Target, S-adenosylmethionine decarboxylase proenzyme from Candidatus Methanosuratincola: MKELGRHFIFELFGCDPKALDDIQGIEEAMERGALESGLTILGRVFHRFSPQGVTGVLVVAESHVSIHTWPELGYAALDVFTCGKNTDPMKVFSRIAELLKPASNSVVEMKRGVLCAGEVGK

Starting nanobody: QVQLVESGGGLAKPGGSLRLSCVATGTISEISTMGWYRQAPGKDRELVAEIYRSGFILYADSVKGRFTISRDDAKNAVYLQMSDLKSEDTAVYYCNILARFKRGGLITSQEYWGQGTRVTVSS

Predicted structure:
């Protein structure tokens, strides 16, 4: 059985509130992390909310990278969805962690597009 | 095409100073991150310092307090002021940038490397 993609879901806790509101720094960290992960950036949208908080998405050839931050809670939600075999999504996390300085984190990898045997020609 | 022109390398004595410069030429919409890496003989290339357009700066632990990175976006330039040089700082130093290109409402990104400038620290 072969999945179509891998979806990495990161929780970042106890982050620096000023860094969580730094839309420019967040974009640059995601951009650098995506390239180091072997992803190809096709476009991006980033938005800073009033009074604080950032949401952002990189559209990559391999699917996407997204983040949403809550400075008031010291929390960021980061996800990387990739269909590429030669990619290392942990490097996106590493670059974001260098900026946000989380006290703790968790990660879940979800296999996507897992098709039942008997319904797939391969 | 984008080209990086490095300068400022050379020979120094322990405790001395050097200033590396790197200027990016070519058609670039803007430069995201800029930095310096180094590679000593027989070792892997390692990050020395990196500066974001936002002003965020990373230093390798081995150079904190001794090296200072800065950038000049009007000139598309990045600088490394190296002070209190040690023999362990002997390496080829490479300029690195992440360039952005705007086309049709899309922004793509491409990494570029300099050819390297040698820094030798010996008594």
């Amino acid at each position: 059985m072969k999945e179509l993609g891998r979806h990495f879901i990161f929780e970042l806790f106890g982050c620096d509130p000023k860094a969580l509101d730094d839309i420019q720094g967040i974009e640059e960290a995601m951009e650098r992390g995506a390239l180091e992960s072997g992803l190809t950036i096709l476009g991006r949208v980033f938005h800073r909310f009033s009074p604080q908080g950032v949401t952002g998405v990189l559209v990559v050839a391999e699917s996407h990278v997204s983040i949403h931050t809550w400075p008031e809670l010291g929390y960021a939600a980061l996800d990387v969805f990739t269909c590429g075999k030669n990619t290392d999504p942990m490097k996106v996390f590493s670059r974001i962690a260098e900026l946000l300085k989380p006290a703790s984190n968790s990660v879940v990898e979800m296999k996507r597009g897992v098709l039942c045997a008997g319904e797939v020609g391969k | 095409q984008v080209q990086l022109v490095e300068s400022g390398g050379g020979l120094a004595k322990p405790g001395g100073s050097l200033r590396l410069s790197c200027v990016a030429t070519g058609t670039i919409s803007e430069i995201s991150t800029m930095g310096w890496y180094r590679q000593a003989p027989g070792k892997d290339r390692e990050l020395v310092a990196e500066i974001y357009r936002s002003g965020f700066i990373l230093y390798a632990d081995s150079v904190k307090g001794r090296f200072t990175i800065s950038r000049d976006d009007a000139k598309n330039a990045v600088y490394l002021q190296m002070s209190d040089l040690k023999s362990e700082d002997t390496a080829v130093y490479y300029c690195n940038i992440l360039a952005r290109f705007k086309r049709g409402g899309l922004i793509t990104s491409q990494e570029y490397w300099g050819q390297g400038t040698r820094v030798t620290v010996s008594s």

The site combined a helical face of the target, bearing Glu27, Glu28, Glu31, Arg32, Leu35, Arg95, Glu98 and Leu99, with a strand running from Leu42 to Arg44. Residues were numbered sequentially along each chain, without an antibody numbering scheme. All structures were modeled, so every effect on binding was a prediction. Each variant was compared with the parent sequence, the best design at that point.

R53Q/L98H changed CDR2 Arg53, whose backbone hydrogen-bonded to target Glu28, and CDR3 Leu98, which lay against target Glu31, Arg32 and Leu35. The variant ranked far worse and could not be placed reliably on the target. A polar imidazole may have suited that largely aliphatic contact poorly, but neither substitution was tested alone.

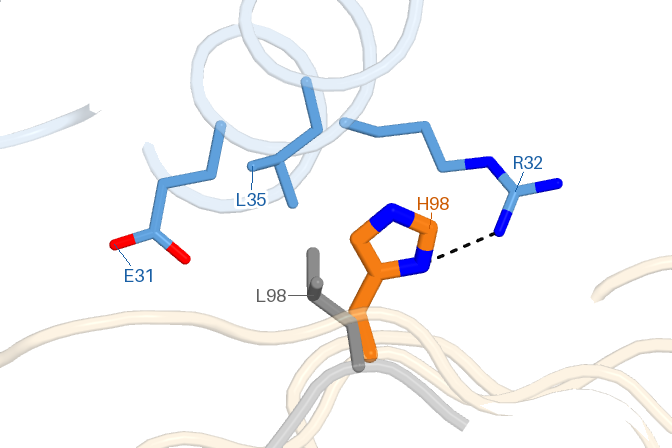
L98H is shown with the old side chain in gray, the new one in orange, and target Glu31, Arg32 and Leu35 in blue. Each close-up shows one of several predicted models, with close polar atoms joined by dashes; the discussion ignores those that don't recur across predictions.

In F56K/I107D, charges replaced CDR2 Phe56, which contacted target Leu99, and CDR3 Ile107, which met target Arg44 through packing and a backbone hydrogen bond. The pair was predicted to impair binding. Asp107 kept both contacts and added a salt bridge to Arg44 and a backbone bond to target Leu42, but Lys56 found no stable partner. Binder contacts with target Glu28, Ala29 and Arg32 were also lost, suggesting that losses on the helices outweighed gains on the strand.

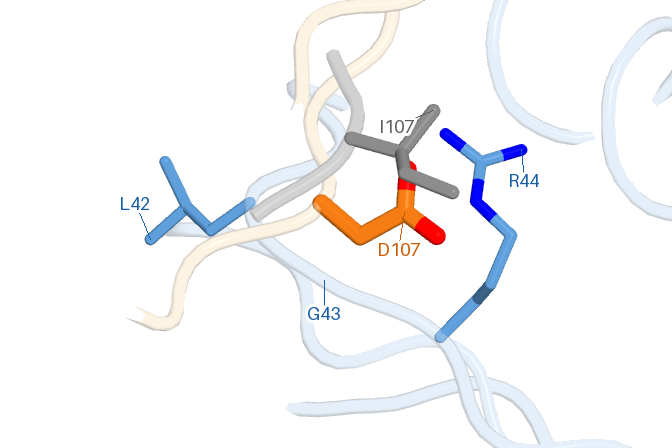
I107D is shown with target Leu42, Gly43 and Arg44.

S54F replaced a CDR2 serine that touched target Gln24 and hydrogen-bonded to target Glu28 through both backbone and side chain. It ranked far worse, and no dependable complex emerged. The phenyl ring was probably too large for such a close approach to the helix.

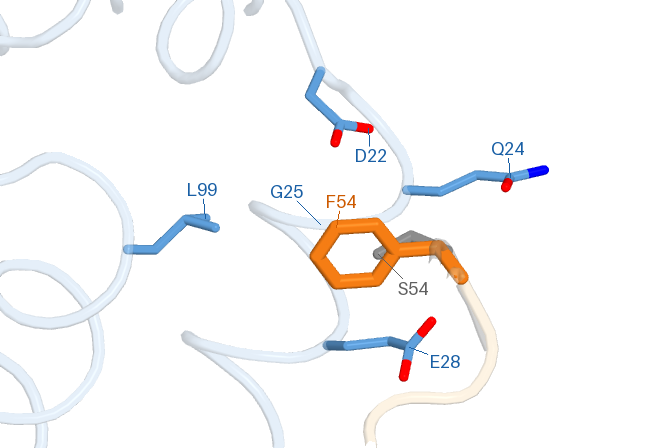
S54F is shown near target Gln24, Gly25 and Glu28.

R53Y/R100Q altered Arg53, the backbone partner of target Glu28, and CDR3 Arg100, which formed salt bridges with target Glu27 and Glu31 while lying near the like-charged target Arg44. Predicted binding was severely impaired, leaving the orientation uncertain. Loss of the salt bridges was a plausible cause.

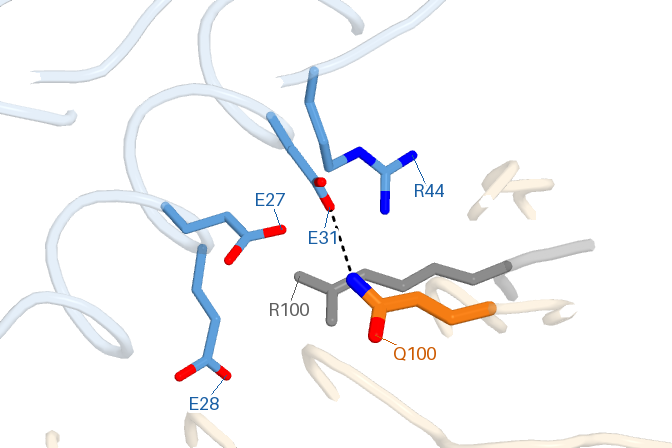
R100Q is shown with target Glu27, Glu28, Glu31 and Arg44.

R53Y alone changed the same backbone partner of target Glu28 and left binder Arg100 in place. This variant ranked worse. The backbone bond persisted, so the contacts did not explain the decline. The larger decline of the double variant suggested an additional cost from R100Q.

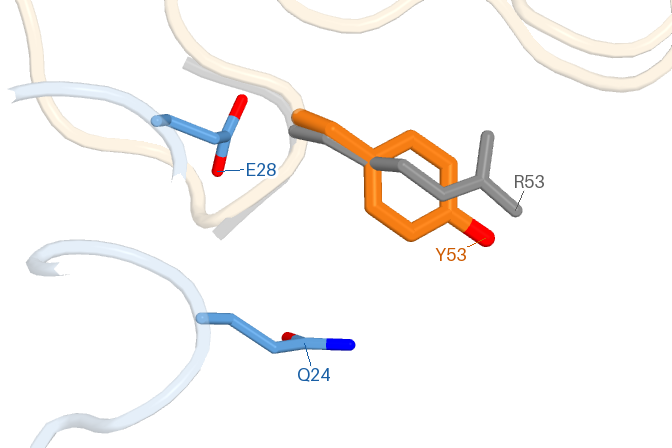
R53Y is shown beside target Gln24 and Glu28.

Y52T/S109W shortened CDR2 Tyr52, which rested on target Glu28 and Ala29, and enlarged CDR3 Ser109, which hydrogen-bonded to target Glu31 and Arg44. It ranked far worse, with no reliable binding geometry. Either lost aromatic packing or crowding at the serine's position could have been responsible.

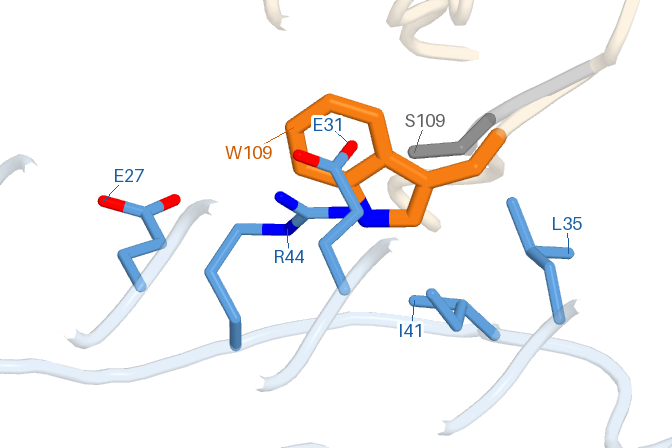
S109W is overlaid on the parent's pose near target Glu31, Leu35, Ile41 and Arg44.

S54T/F56W added bulk at Ser54, beside target Gln24 and Glu28, and at Phe56, against target Leu99. Together they were predicted to impair binding greatly, and the contacts could not be assigned. Threonine's extra methyl group may have crowded position 54, although the tryptophan could also have contributed.

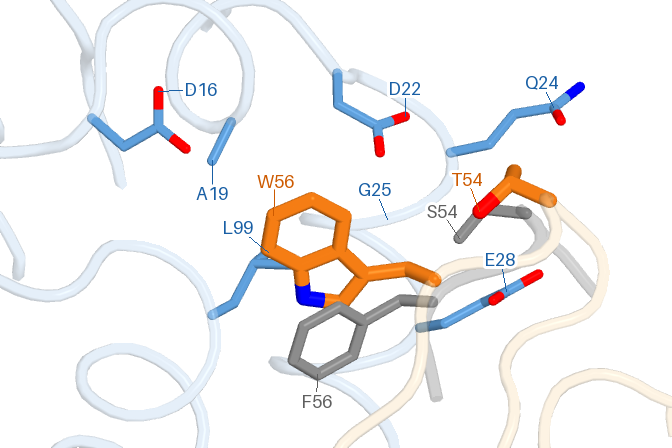
S54T/F56W is shown with target Asp22, Gln24, Glu28 and Leu99.

S54A/F56Y removed the serine hydroxyl that bonded to target Glu28 and added a hydroxyl to the ring touching target Leu99. The variant ranked better and became the parent sequence. Ala54 retained the backbone bond to Glu28 and the contact with target Gln24, while Tyr56 kept Leu99 and gained packing and a hydrogen bond with target Asp22. Binder Ser32 also bonded to Glu28, and binder Thr108 reached target Leu42. Small size apparently mattered more than a hydroxyl at position 54, though the gain belonged to the pair.

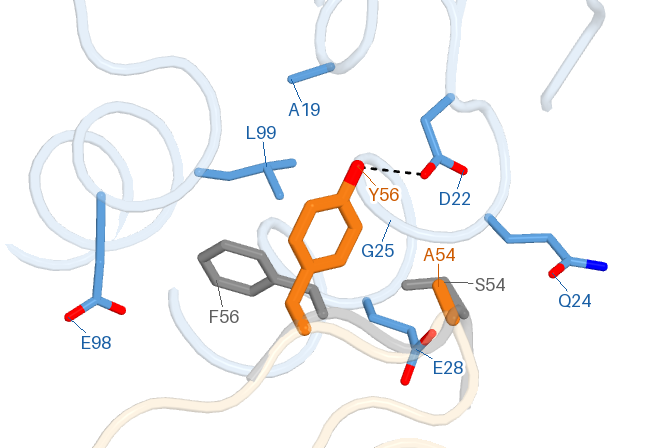
S54A/F56Y is shown with target Asp22, Gln24, Glu28 and Leu99.

L98I exchanged the leucine lying against target Glu31, Arg32 and Leu35 for its beta-branched isomer. It was predicted to improve binding and was carried forward. Ile98 touched the same residues, so the contacts offered no clear explanation, but its shape may have fitted their aliphatic portions more closely.

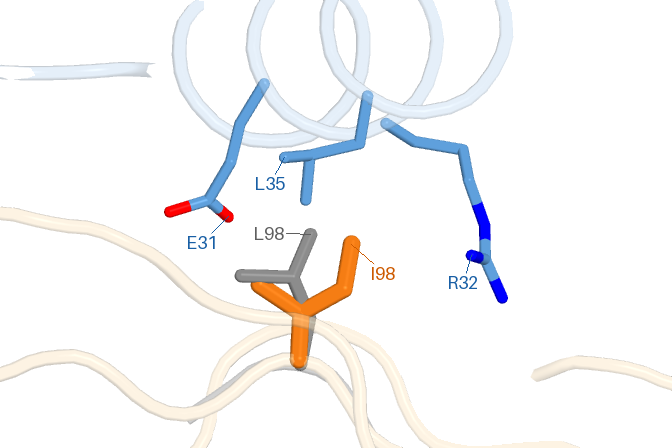
L98I is shown against target Glu31, Arg32 and Leu35.

A54T/S109N enlarged Ala54, next to target Gln24 and Glu28, and Ser109, which bonded to target Glu31 and Arg44 and now also touched target Ile41. The result ranked far worse and lacked a well-defined placement. As with the earlier enlargements, limited room at one or both positions was a likely reason.

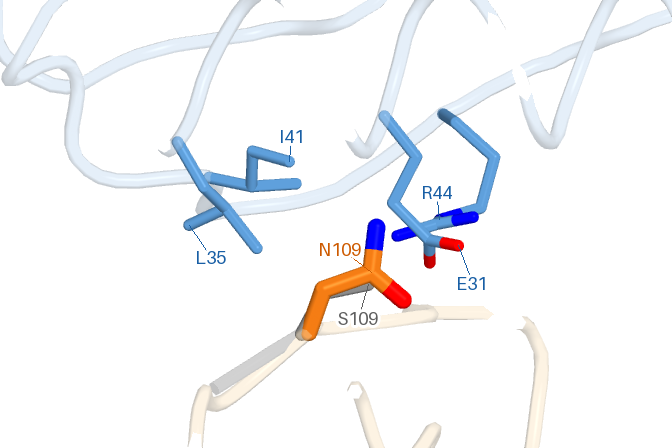
S109N is overlaid on the parent's pose with target Glu31, Leu35, Ile41 and Arg44.

Y56K/N96W replaced Tyr56, then contacting target Asp22, Gly25 and Leu99, and CDR3 Asn96, a hydrogen-bond partner of target Arg32. A large impairment of binding was predicted. Lys56 only grazed target Glu98 and Leu99, and Trp96 lay against Arg32 without the hydrogen bond. Binder Glu111 also lost its salt bridge to that arginine. Both the missing ring at position 56 and the disrupted polar network may have contributed.

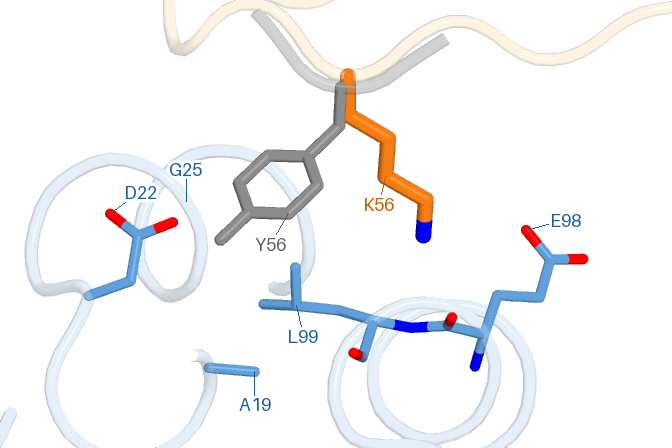
Y56K is shown with target Asp22, Gly25, Glu98 and Leu99.

E50D/S109F shortened CDR2 Glu50, which formed salt bridges with target Arg32 and Arg95, and removed the Ser109 hydroxyl bonded to target Glu31 and Arg44. It ranked far worse and gave no trustworthy complex. Aspartate may have lacked reach, or phenylalanine may have lacked room. Every Ser109 replacement had come with another substitution, so its own effect remained unresolved.

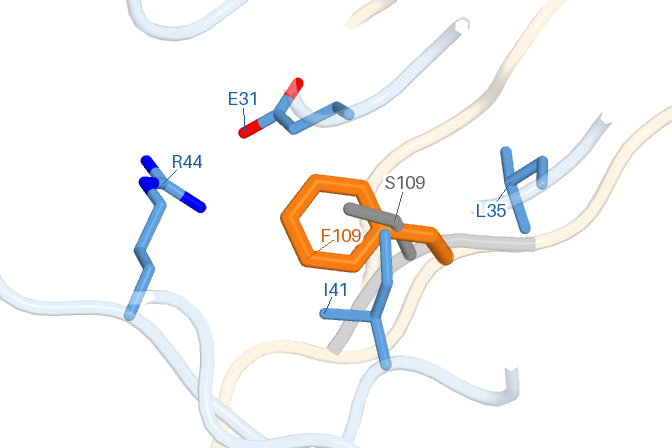
S109F is shown among target Glu31, Leu35, Ile41 and Arg44.

L106T/I107Y changed CDR3 Leu106, in marginal contact with target Leu42, and Ile107, against target Arg44. The ranking was essentially unchanged, and the parent sequence was retained. Thr106 met target Gly43 and hydrogen-bonded to the Arg44 backbone, while Tyr107 preserved the packing and backbone bond of the isoleucine. Reliance on backbone interactions may have made this edge tolerant of different side chains.

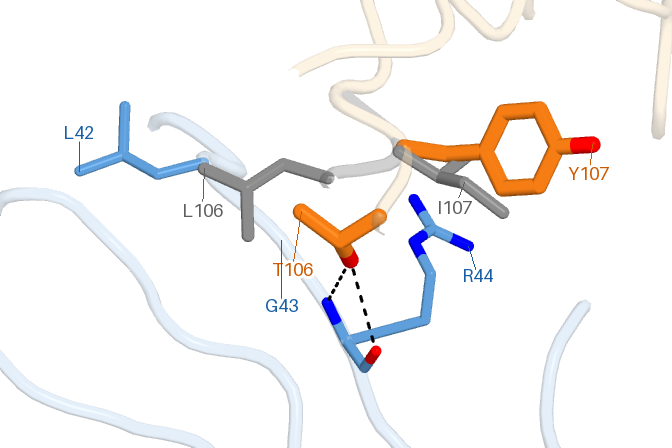
L106T/I107Y is shown along target Leu42, Gly43 and Arg44.

Y52F removed the hydroxyl from the ring resting on target Glu28 and Ala29. Predicted binding stayed about the same, and the substitution was not kept. Phe52 preserved both contacts, although binder Glu50 lost its salt bridge to target Arg32 along with its proximity to the like-charged target Glu98. The ring therefore appeared to matter more than the hydroxyl.

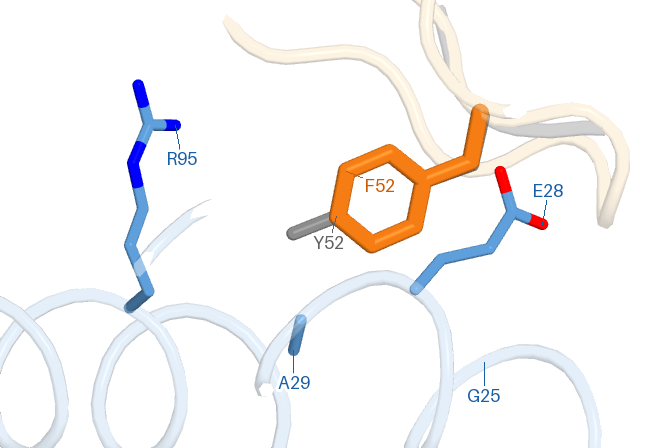
Y52F is shown with target Gly25, Glu28, Ala29 and Arg95.

S32G removed a CDR1 side chain that touched target Glu28 and hydrogen-bonded to target Glu31. It ranked about level with the parent sequence, which stayed in place. Gly32 made little contact and binder Arg100 lost its salt bridge to target Glu27, but a new bond from the binder Thr33 backbone to Glu28 may have compensated.

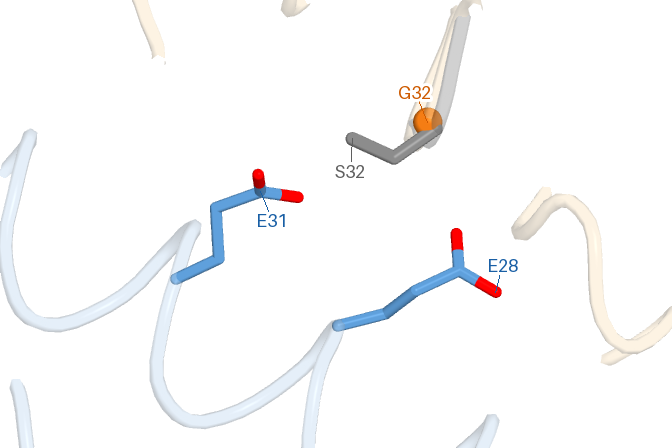
S32G is shown beside target Glu28 and Glu31.

T33I/L58K replaced two residues that by then only brushed the surface: CDR1 Thr33, near target Glu28 and Arg32, and CDR2 Leu58, near target Arg95 and Glu98. The variant ranked better, and both substitutions were kept. Ile33 settled against Glu28 and Arg32, while Lys58 gained packing and a salt bridge with Glu98 despite the nearby positive charge of Arg95. Fuller packing, the new charge pair or both could have accounted for the gain.

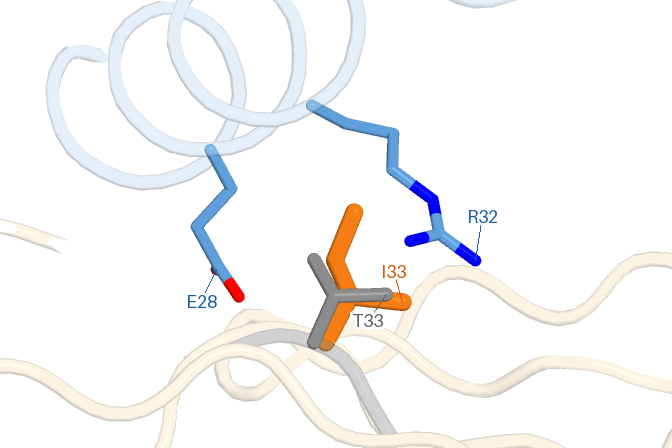
T33I is shown against target Glu28 and Arg32.

The best design overall carried T33I/S54A/F56Y/L58K/L98I, had a confidently modeled interface and ranked far better than the starting nanobody: QVQLVESGGGLAKPGGSLRLSCVATGTISEISIMGWYRQAPGKDRELVAEIYRAGYIKYADSVKGRFTISRDDAKNAVYLQMSDLKSEDTAVYYCNIIARFKRGGLITSQEYWGQGTRVTVSS

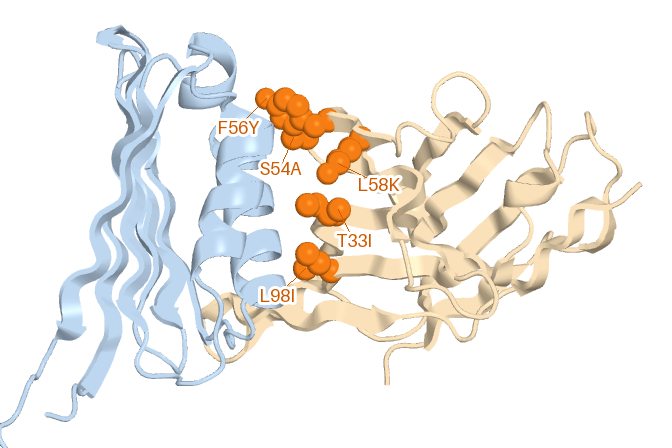
The final complex is shown with the target in pale blue, the binder in pale orange and the side chains that differ from the start as orange spheres.

Overall, the predictions favored a binder that paired with the target's charged groups while covering the aliphatic stems beneath them. In the best design, binder Arg100 met target Glu27 and Glu31, binder Asn96 and Glu111 met target Arg32, and binder Glu50 met target Arg95. Packing favored isoleucine at binder position 98 and tyrosine or phenylalanine at 52. Small Ala54 with aromatic Tyr56, and hydrophobic Ile33 with cationic Lys58, were favored as pairs. The predictions also supported keeping binder Arg53 and a small hydrogen-bonding serine at 109, whereas positions 32, 106 and 107 tolerated some change. They disfavored bulk at 54 and, on the less direct evidence of paired substitutions, larger residues at 109, lysine at 56, histidine at 98, tryptophan at 96 and loss of the charge at 100.